Nanobody variants against an acyl-CoA-binding protein homolog

The target was an acyl-CoA-binding protein homolog from Neoptera: MELVHHDRPAGTDSNDLSADTTDSVLSHAAMSLDQEFEQAAKDVKELASRPCDDELLELYALYKQATVGNCDIPRPGMLDFQGKAKWDHWHSKSELGLSRLDAMRQYVDKVQTLIATIGKKS

The starting nanobody, numbered sequentially along its chain, was: QVQLQESGGGLVQAGGSLRLSCAASGSSISVFLAGWYRQAPGKQREFVAISYRTETMYAGSVKGRFTISRDNAKNTVYLQMNSLEPEDTAVYYCNVQSLYGEYWGQGTQVTVSA

Folding the sequences together gives this model.
Amino acid sequence: MELVHHDRPAGTDSNDLSADTTDSVLSHAAMSLDQEFEQAAKDVKELASRPCDDELLELYALYKQATVGNCDIPRPGMLDFQGKAKWDHWHSKSELGLSRLDAMRQYVDKVQTLIATIGKKS
Amino acid sequence: QVQLQESGGGLVQAGGSLRLSCAASGSSISVFLAGWYRQAPGKQREFVAISYRTETMYAGSVKGRFTISRDNAKNTVYLQMNSLEPEDTAVYYCNVQSLYGEYWGQGTQVTVSA
Repeated sequence: MELVHHDRPAGTDSNDLSADTTDSVLSHAAMSLDQEFEQAAKDVKELASRPCDDELLELYALYKQATVGNCDIPRPGMLDFQGKAKWDHWHSKSELGLSRLDAMRQYVDKVQTLIATIGKKS
Repeated sequence: QVQLQESGGGLVQAGGSLRLSCAASGSSISVFLAGWYRQAPGKQREFVAISYRTETMYAGSVKGRFTISRDNAKNTVYLQMNSLEPEDTAVYYCNVQSLYGEYWGQGTQVTVSA
């Protein structure tokens, strides 16, 4: 098989031939993952209401994994609940082996889900 | 957002036992830090016991005598107090900490007579 054909279809592999992924695909086609991540970080501040603690901790963990990488600080003590909860969630992403790019993707997807369920400020 | 209702306090003789309960409503507390603090007359409120997930921590003065536990299905935190001493006399407060702030119960009086 010759993979050096000059005639290569533009961005249309067999894996993405249906319209059922158009909204997510069109969003990515308009922006790079880096740009989507930066926009998501801005959008999360514009949510119509505060997410629950579990969702905030998930967002925090994905953001740290995407921007810093694997958790590299010692675990806070029990009397620092917010720090301990944040650390545990970030560390969990690191233990799963979540790459920076995967963390960025998951962060963007989570923010989009929150926008769909909570809405944005007017 | 979270409302806390303590119960189980009362008068008990030294060496006796009591079990305090803290029923939470409004939101599940299973992912929150929950604990017990106490305040004796004329003293500052002091840490007694806290629980987060499977981890617990106790003040040195109560370790080995008090046990904190949770029943997440009932959204309730317990403090089993054994081998009570007169120095344990205080108002005991339930506390829950979330990312949005702290929540306190109204307190329940525990009096340990000599």

Every structure and ranking here reflects how a prediction model saw the interface, and none was measured in a lab.

The first variant, L99->H in CDR3, ranked lower than the starting design, which was kept. The leucine had rested against the target's D53, L56, L57 and Q82, with its backbone hydrogen-bonded to D53 and Q82. With histidine, the model could not place the nanobody reliably. A polar ring probably made a poor partner for the target's leucines.

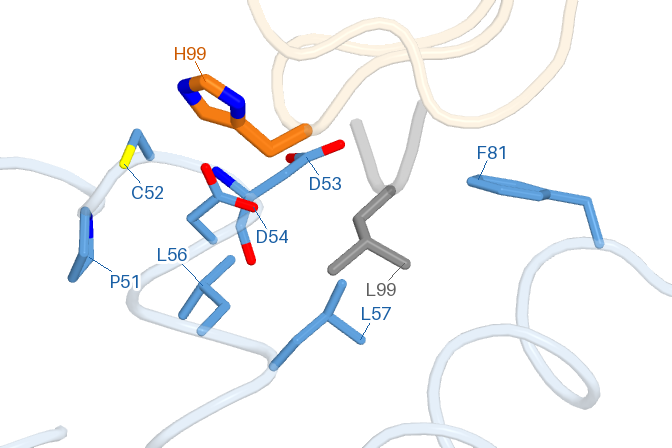
L99->H laid onto the earlier pose near target D53, L56 and L57, with the old side chain gray, the new one orange and target residues blue. The close-ups each come from a single predicted structure, whose polar contacts are dashed; the text follows the consensus of the predictions, so the two can differ.

L99->M ranked higher and became the best design so far. Methionine preserved the leucine's contacts and also reached the target's K86. Nearby, the binder's S98 gained a backbone hydrogen bond to target Q82, while its Y100 lost touch with target D53. An unbranched, flexible side chain may have fitted further into the site while remaining nonpolar.

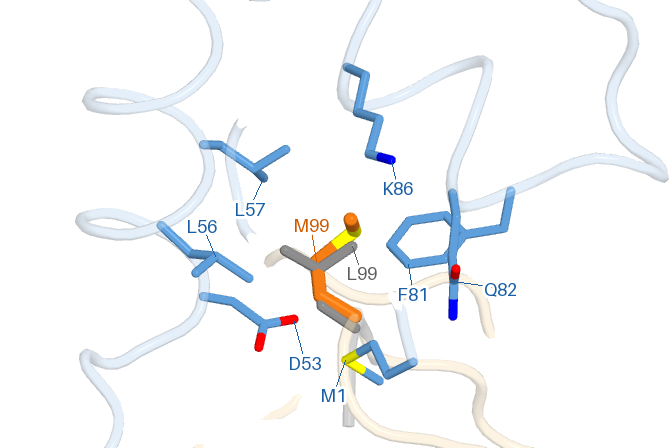
L99->M with target D53, L56, L57, Q82 and K86.

With M99->K, the design ranked far lower, and the methionine stayed. No trustworthy binding arrangement emerged. Lysine is also long and unbranched, so its charge was the likely problem: it would sit beside the target's L56 and L57, in a site that already included the positive K86.

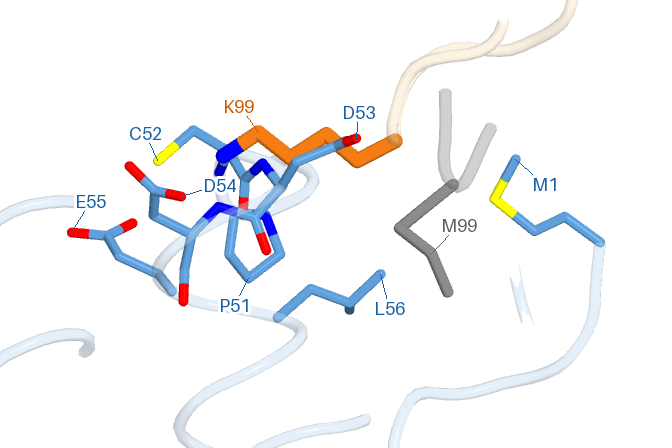
M99->K laid onto the earlier pose near target P51, D53, D54 and L56.

In CDR2, R53->L ranked lower and was dropped. The binder's arginine had formed a salt bridge with the target's D88, whereas leucine made no lasting contact with the target. Leucine is shorter and offers a carboxylate neither charge nor hydrogen bonds, so the lost pairing plausibly explained the decline.

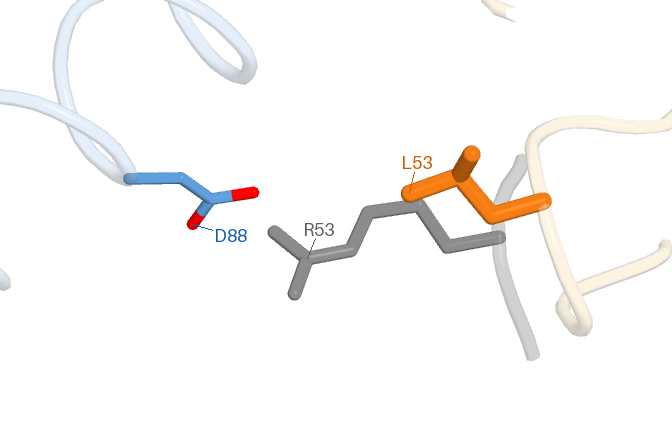
R53->L with target D88.

The CDR1 replacement F32->M ranked higher and was carried forward alongside M99. Both phenylalanine and methionine lay against the target's D53, so the contacts did not explain the gain. A slimmer, more pliable side chain may simply have been easier to accommodate there.

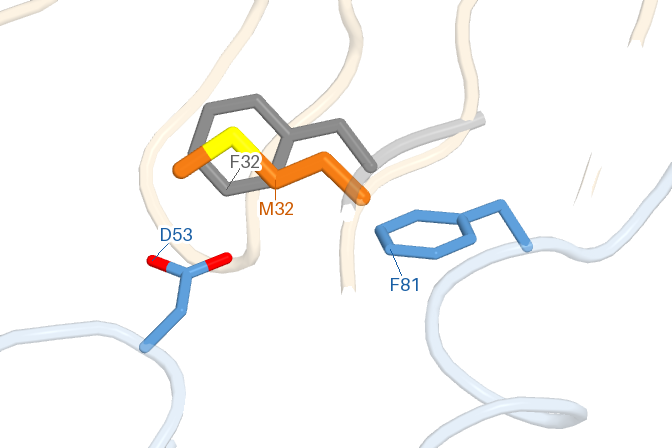
F32->M with target D53 and F81.

Next door, V31->R ranked far lower, so valine was retained. Valine had touched the target's D53 and D54. Arginine formed a salt bridge with D54, but the binder's M32 came away from target D53 and its M99 from target L56. The long side chain seems to have made its charge pair at the expense of the close fit around it.

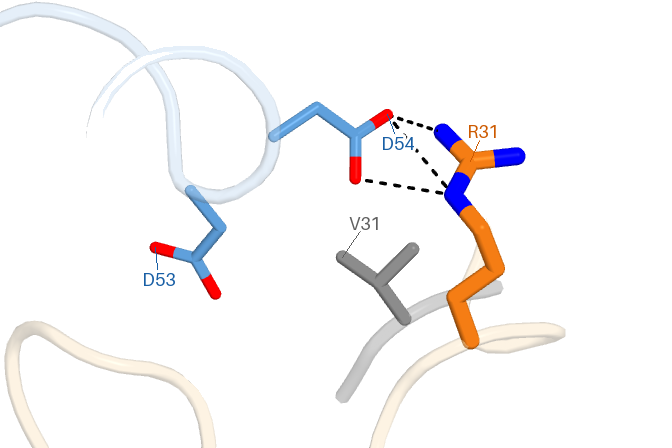
V31->R with target D53 and D54.

Y100->N, in CDR3, ranked far below the best design so far and was discarded. Tyrosine had lain against the target's R50, P51 and L56 and hydrogen-bonded to the backbone of P51. Asparagine held only R50, touching it and hydrogen-bonding to it. Again the binder's M32 lost target D53 and its M99 lost target L56, suggesting that the large ring had helped seat both CDR1 and CDR3.

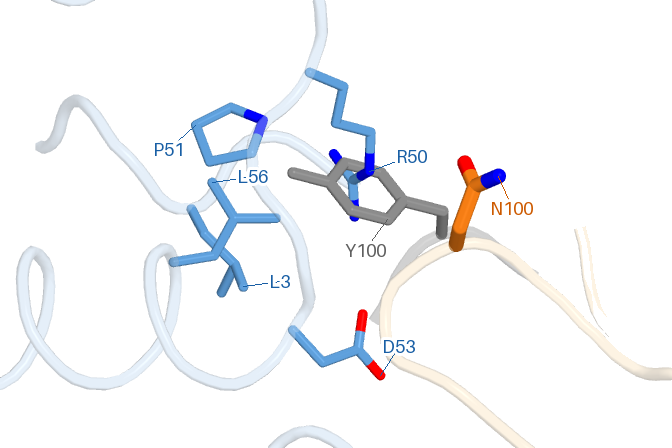
Y100->N with target R50, P51, D53 and L56.

The variant M99->R ranked far lower, leaving methionine in place. As with lysine, the model found no dependable way to dock the nanobody. Although the acidic D53 of the target bordered this site, its nonpolar part, around L56 and L57, apparently mattered more than any chance of a salt bridge.

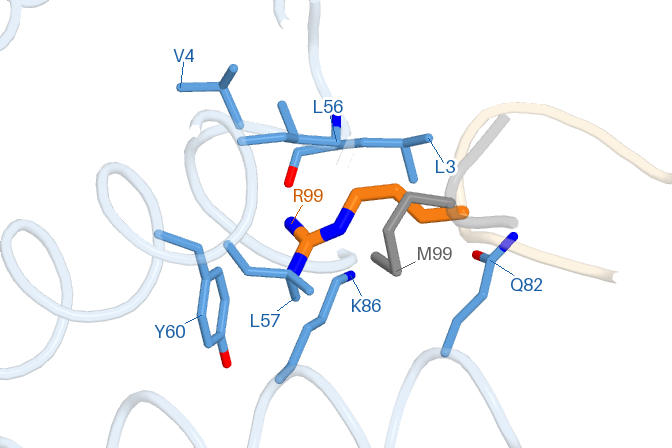
M99->R laid onto the earlier pose near target L56, L57, Q82 and K86.

For S98->G, also in CDR3, the ranking was about the same, and serine was kept. The hydrogen bond to the target's Q82 came from the binder's backbone, so glycine could still make it. The binder's R53 also settled against target D88, without evident benefit. The serine hydroxyl appeared to contribute little.

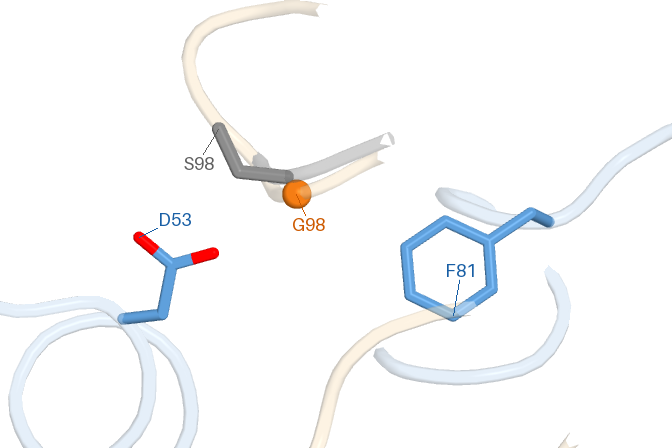
S98->G with target D53 and F81.

Back in CDR1, L33->R ranked higher, joining M32 and M99 in the best design so far. Leucine had leaned on the target's F81. Arginine kept that contact and added a hydrogen bond to the backbone of target M78. Its aliphatic stem can stand in for a hydrophobic residue while its tip reaches a backbone carbonyl, and that dual role probably accounted for the improvement.

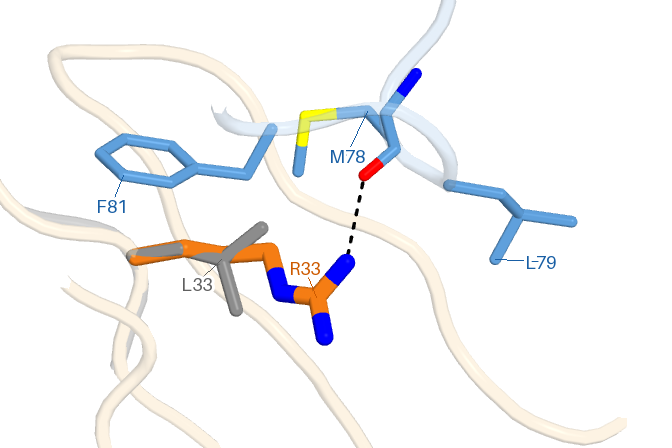
L33->R with target M78, L79 and F81.

S98->N ranked far lower and was not adopted. Asparagine retained the backbone hydrogen bond to the target's Q82 and newly touched target D53. However, the binder's V31 and M32 parted from target D54 and D53 respectively, and its Y52 lost a hydrogen bond to target D88. Since glycine had been tolerated, the likeliest reading was that extra bulk here nudged the neighboring loops out of position.

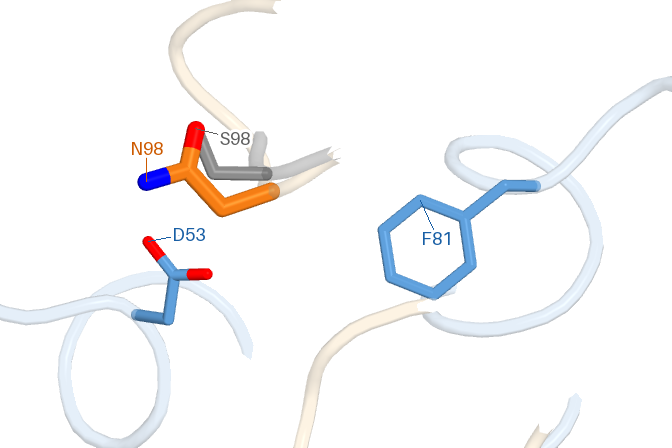
S98->N with target D53 and F81.

Tried again, now with R33 present, S98->G ranked about level with the best design so far, which kept its serine. The backbone hydrogen bond to the target's Q82 survived, and the binder's V31 picked up a contact with target D53. In both backgrounds, then, position 98 seemed to serve mainly through its main chain.

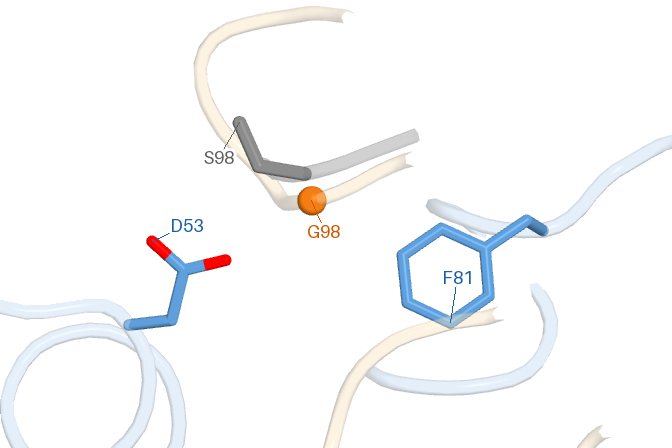
S98->G in the R33 background, with target D53 and F81.

The reversion M99->L ranked lower, so methionine remained. Leucine kept the backbone hydrogen bonds and most of the packing but no longer reached the target's K86, and the bond from the binder's S98 to target Q82 disappeared. A new contact between the binder's V31 and target L57 did not compensate. This mirrored the original replacement and suggested that methionine's advantage persisted with the altered CDR1.

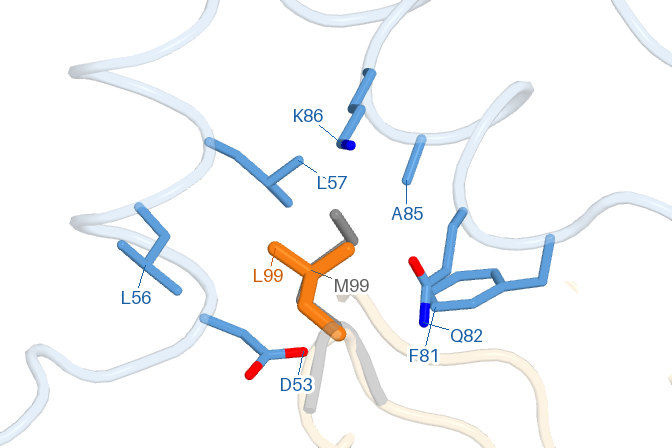
M99->L with target D53, L56, L57, Q82 and K86.

Y100->M ranked far lower, and tyrosine was retained. Methionine touched only the target's R50, giving up both the contact with L56 and the hydrogen bond to the P51 backbone. The binder's M32 and M99 lost the same contacts as in the asparagine variant. Neither a small polar nor a flexible nonpolar side chain had substituted for tyrosine, which implied that its ring and hydroxyl together suited this site.

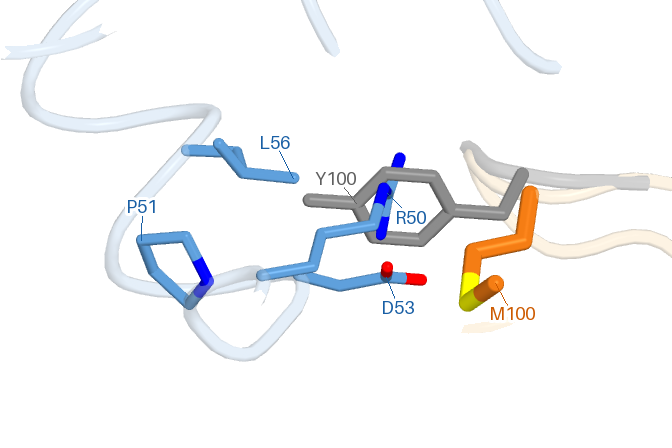
Y100->M with target R50, P51, D53 and L56.

With R33->I, the variant ranked far lower and arginine stayed. The predicted complex was too uncertain to read contacts from. Isoleucine cannot supply arginine's hydrogen bond to the backbone of target M78, but neither could the original leucine, which had supported a defined interface. Shape may therefore have mattered too, as isoleucine branches close to the backbone and might sit awkwardly against target F81.

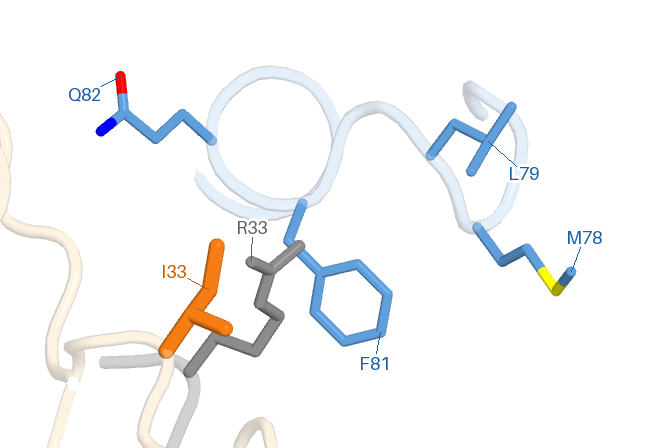
R33->I with target M78, L79 and F81.

The CDR2 replacement I50->W left the ranking essentially unchanged and was not carried forward. Isoleucine had touched the target's M78, and tryptophan extended this to L79. The binder's V31 gained contacts with target D53 and L57, while its E55 slipped off target M78. There appeared to be room for a large hydrophobic side chain, but filling it brought no net gain.

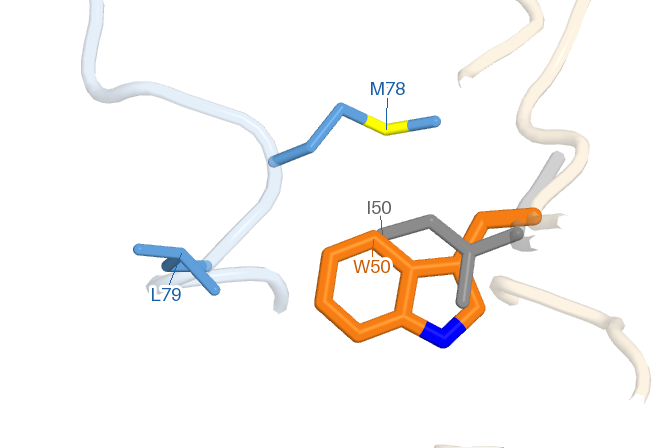
I50->W with target M78 and L79.

Nearby, Y52->I ranked far lower and was set aside. Tyrosine had nestled among the target's M78, F81, K84 and A85 and hydrogen-bonded to target D88. With isoleucine, the model could not settle on a credible complex. A short, branched side chain presumably could neither cover that surface nor replace the hydroxyl.

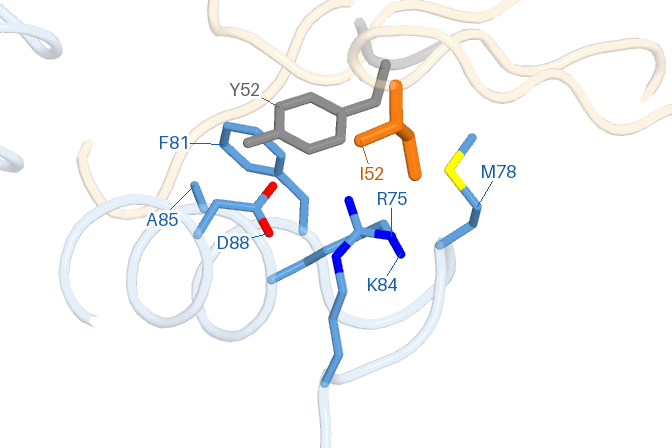
Y52->I laid onto the earlier pose near target M78, F81, K84, A85 and D88.

The best design overall carried F32->M, L33->R and L99->M. It ranked far higher than the starting nanobody, and its interface was predicted with confidence. Its sequence was: QVQLQESGGGLVQAGGSLRLSCAASGSSISVMRAGWYRQAPGKQREFVAISYRTETMYAGSVKGRFTISRDNAKNTVYLQMNSLEPEDTAVYYCNVQSMYGEYWGQGTQVTVSA

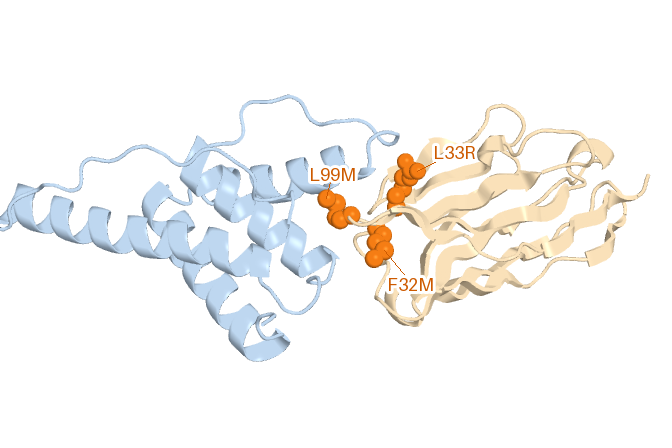
The whole final complex, with the target pale blue, the binder pale orange and the side chains that differ from the start as orange spheres.

The predictions favored a binder that gripped two neighboring parts of this target. Around the target's R50 to L57, with Q82 and K86 alongside, CDR3 carried the interface. Binder position 99 called for a flexible nonpolar side chain, with methionine ahead of leucine, and position 100 for tyrosine, reaching the backbone of target P51. Position 98 did best small, as serine or glycine. In CDR1, valine at 31 and methionine at 32 were preferred beside the target's D53 and D54.

Around the target's M78 to D88, the predictions favored side chains combining packing with a polar tip: arginine at binder position 33, against target F81 and the M78 backbone, and tyrosine at 52. The binder's R53 supplied a useful charge partner for target D88, and position 50 accepted isoleucine or tryptophan. The binder's E55 paired with target R75 and K84, though it was never varied.

The replacements to avoid, by these predictions, were histidine or a positive charge at 99, arginine at 31, asparagine at 98, isoleucine at 33, and the loss of R53 or either tyrosine, Y52 or Y100. A new polar contact helped where the existing packing survived, and did not make up for loosening the fit around it.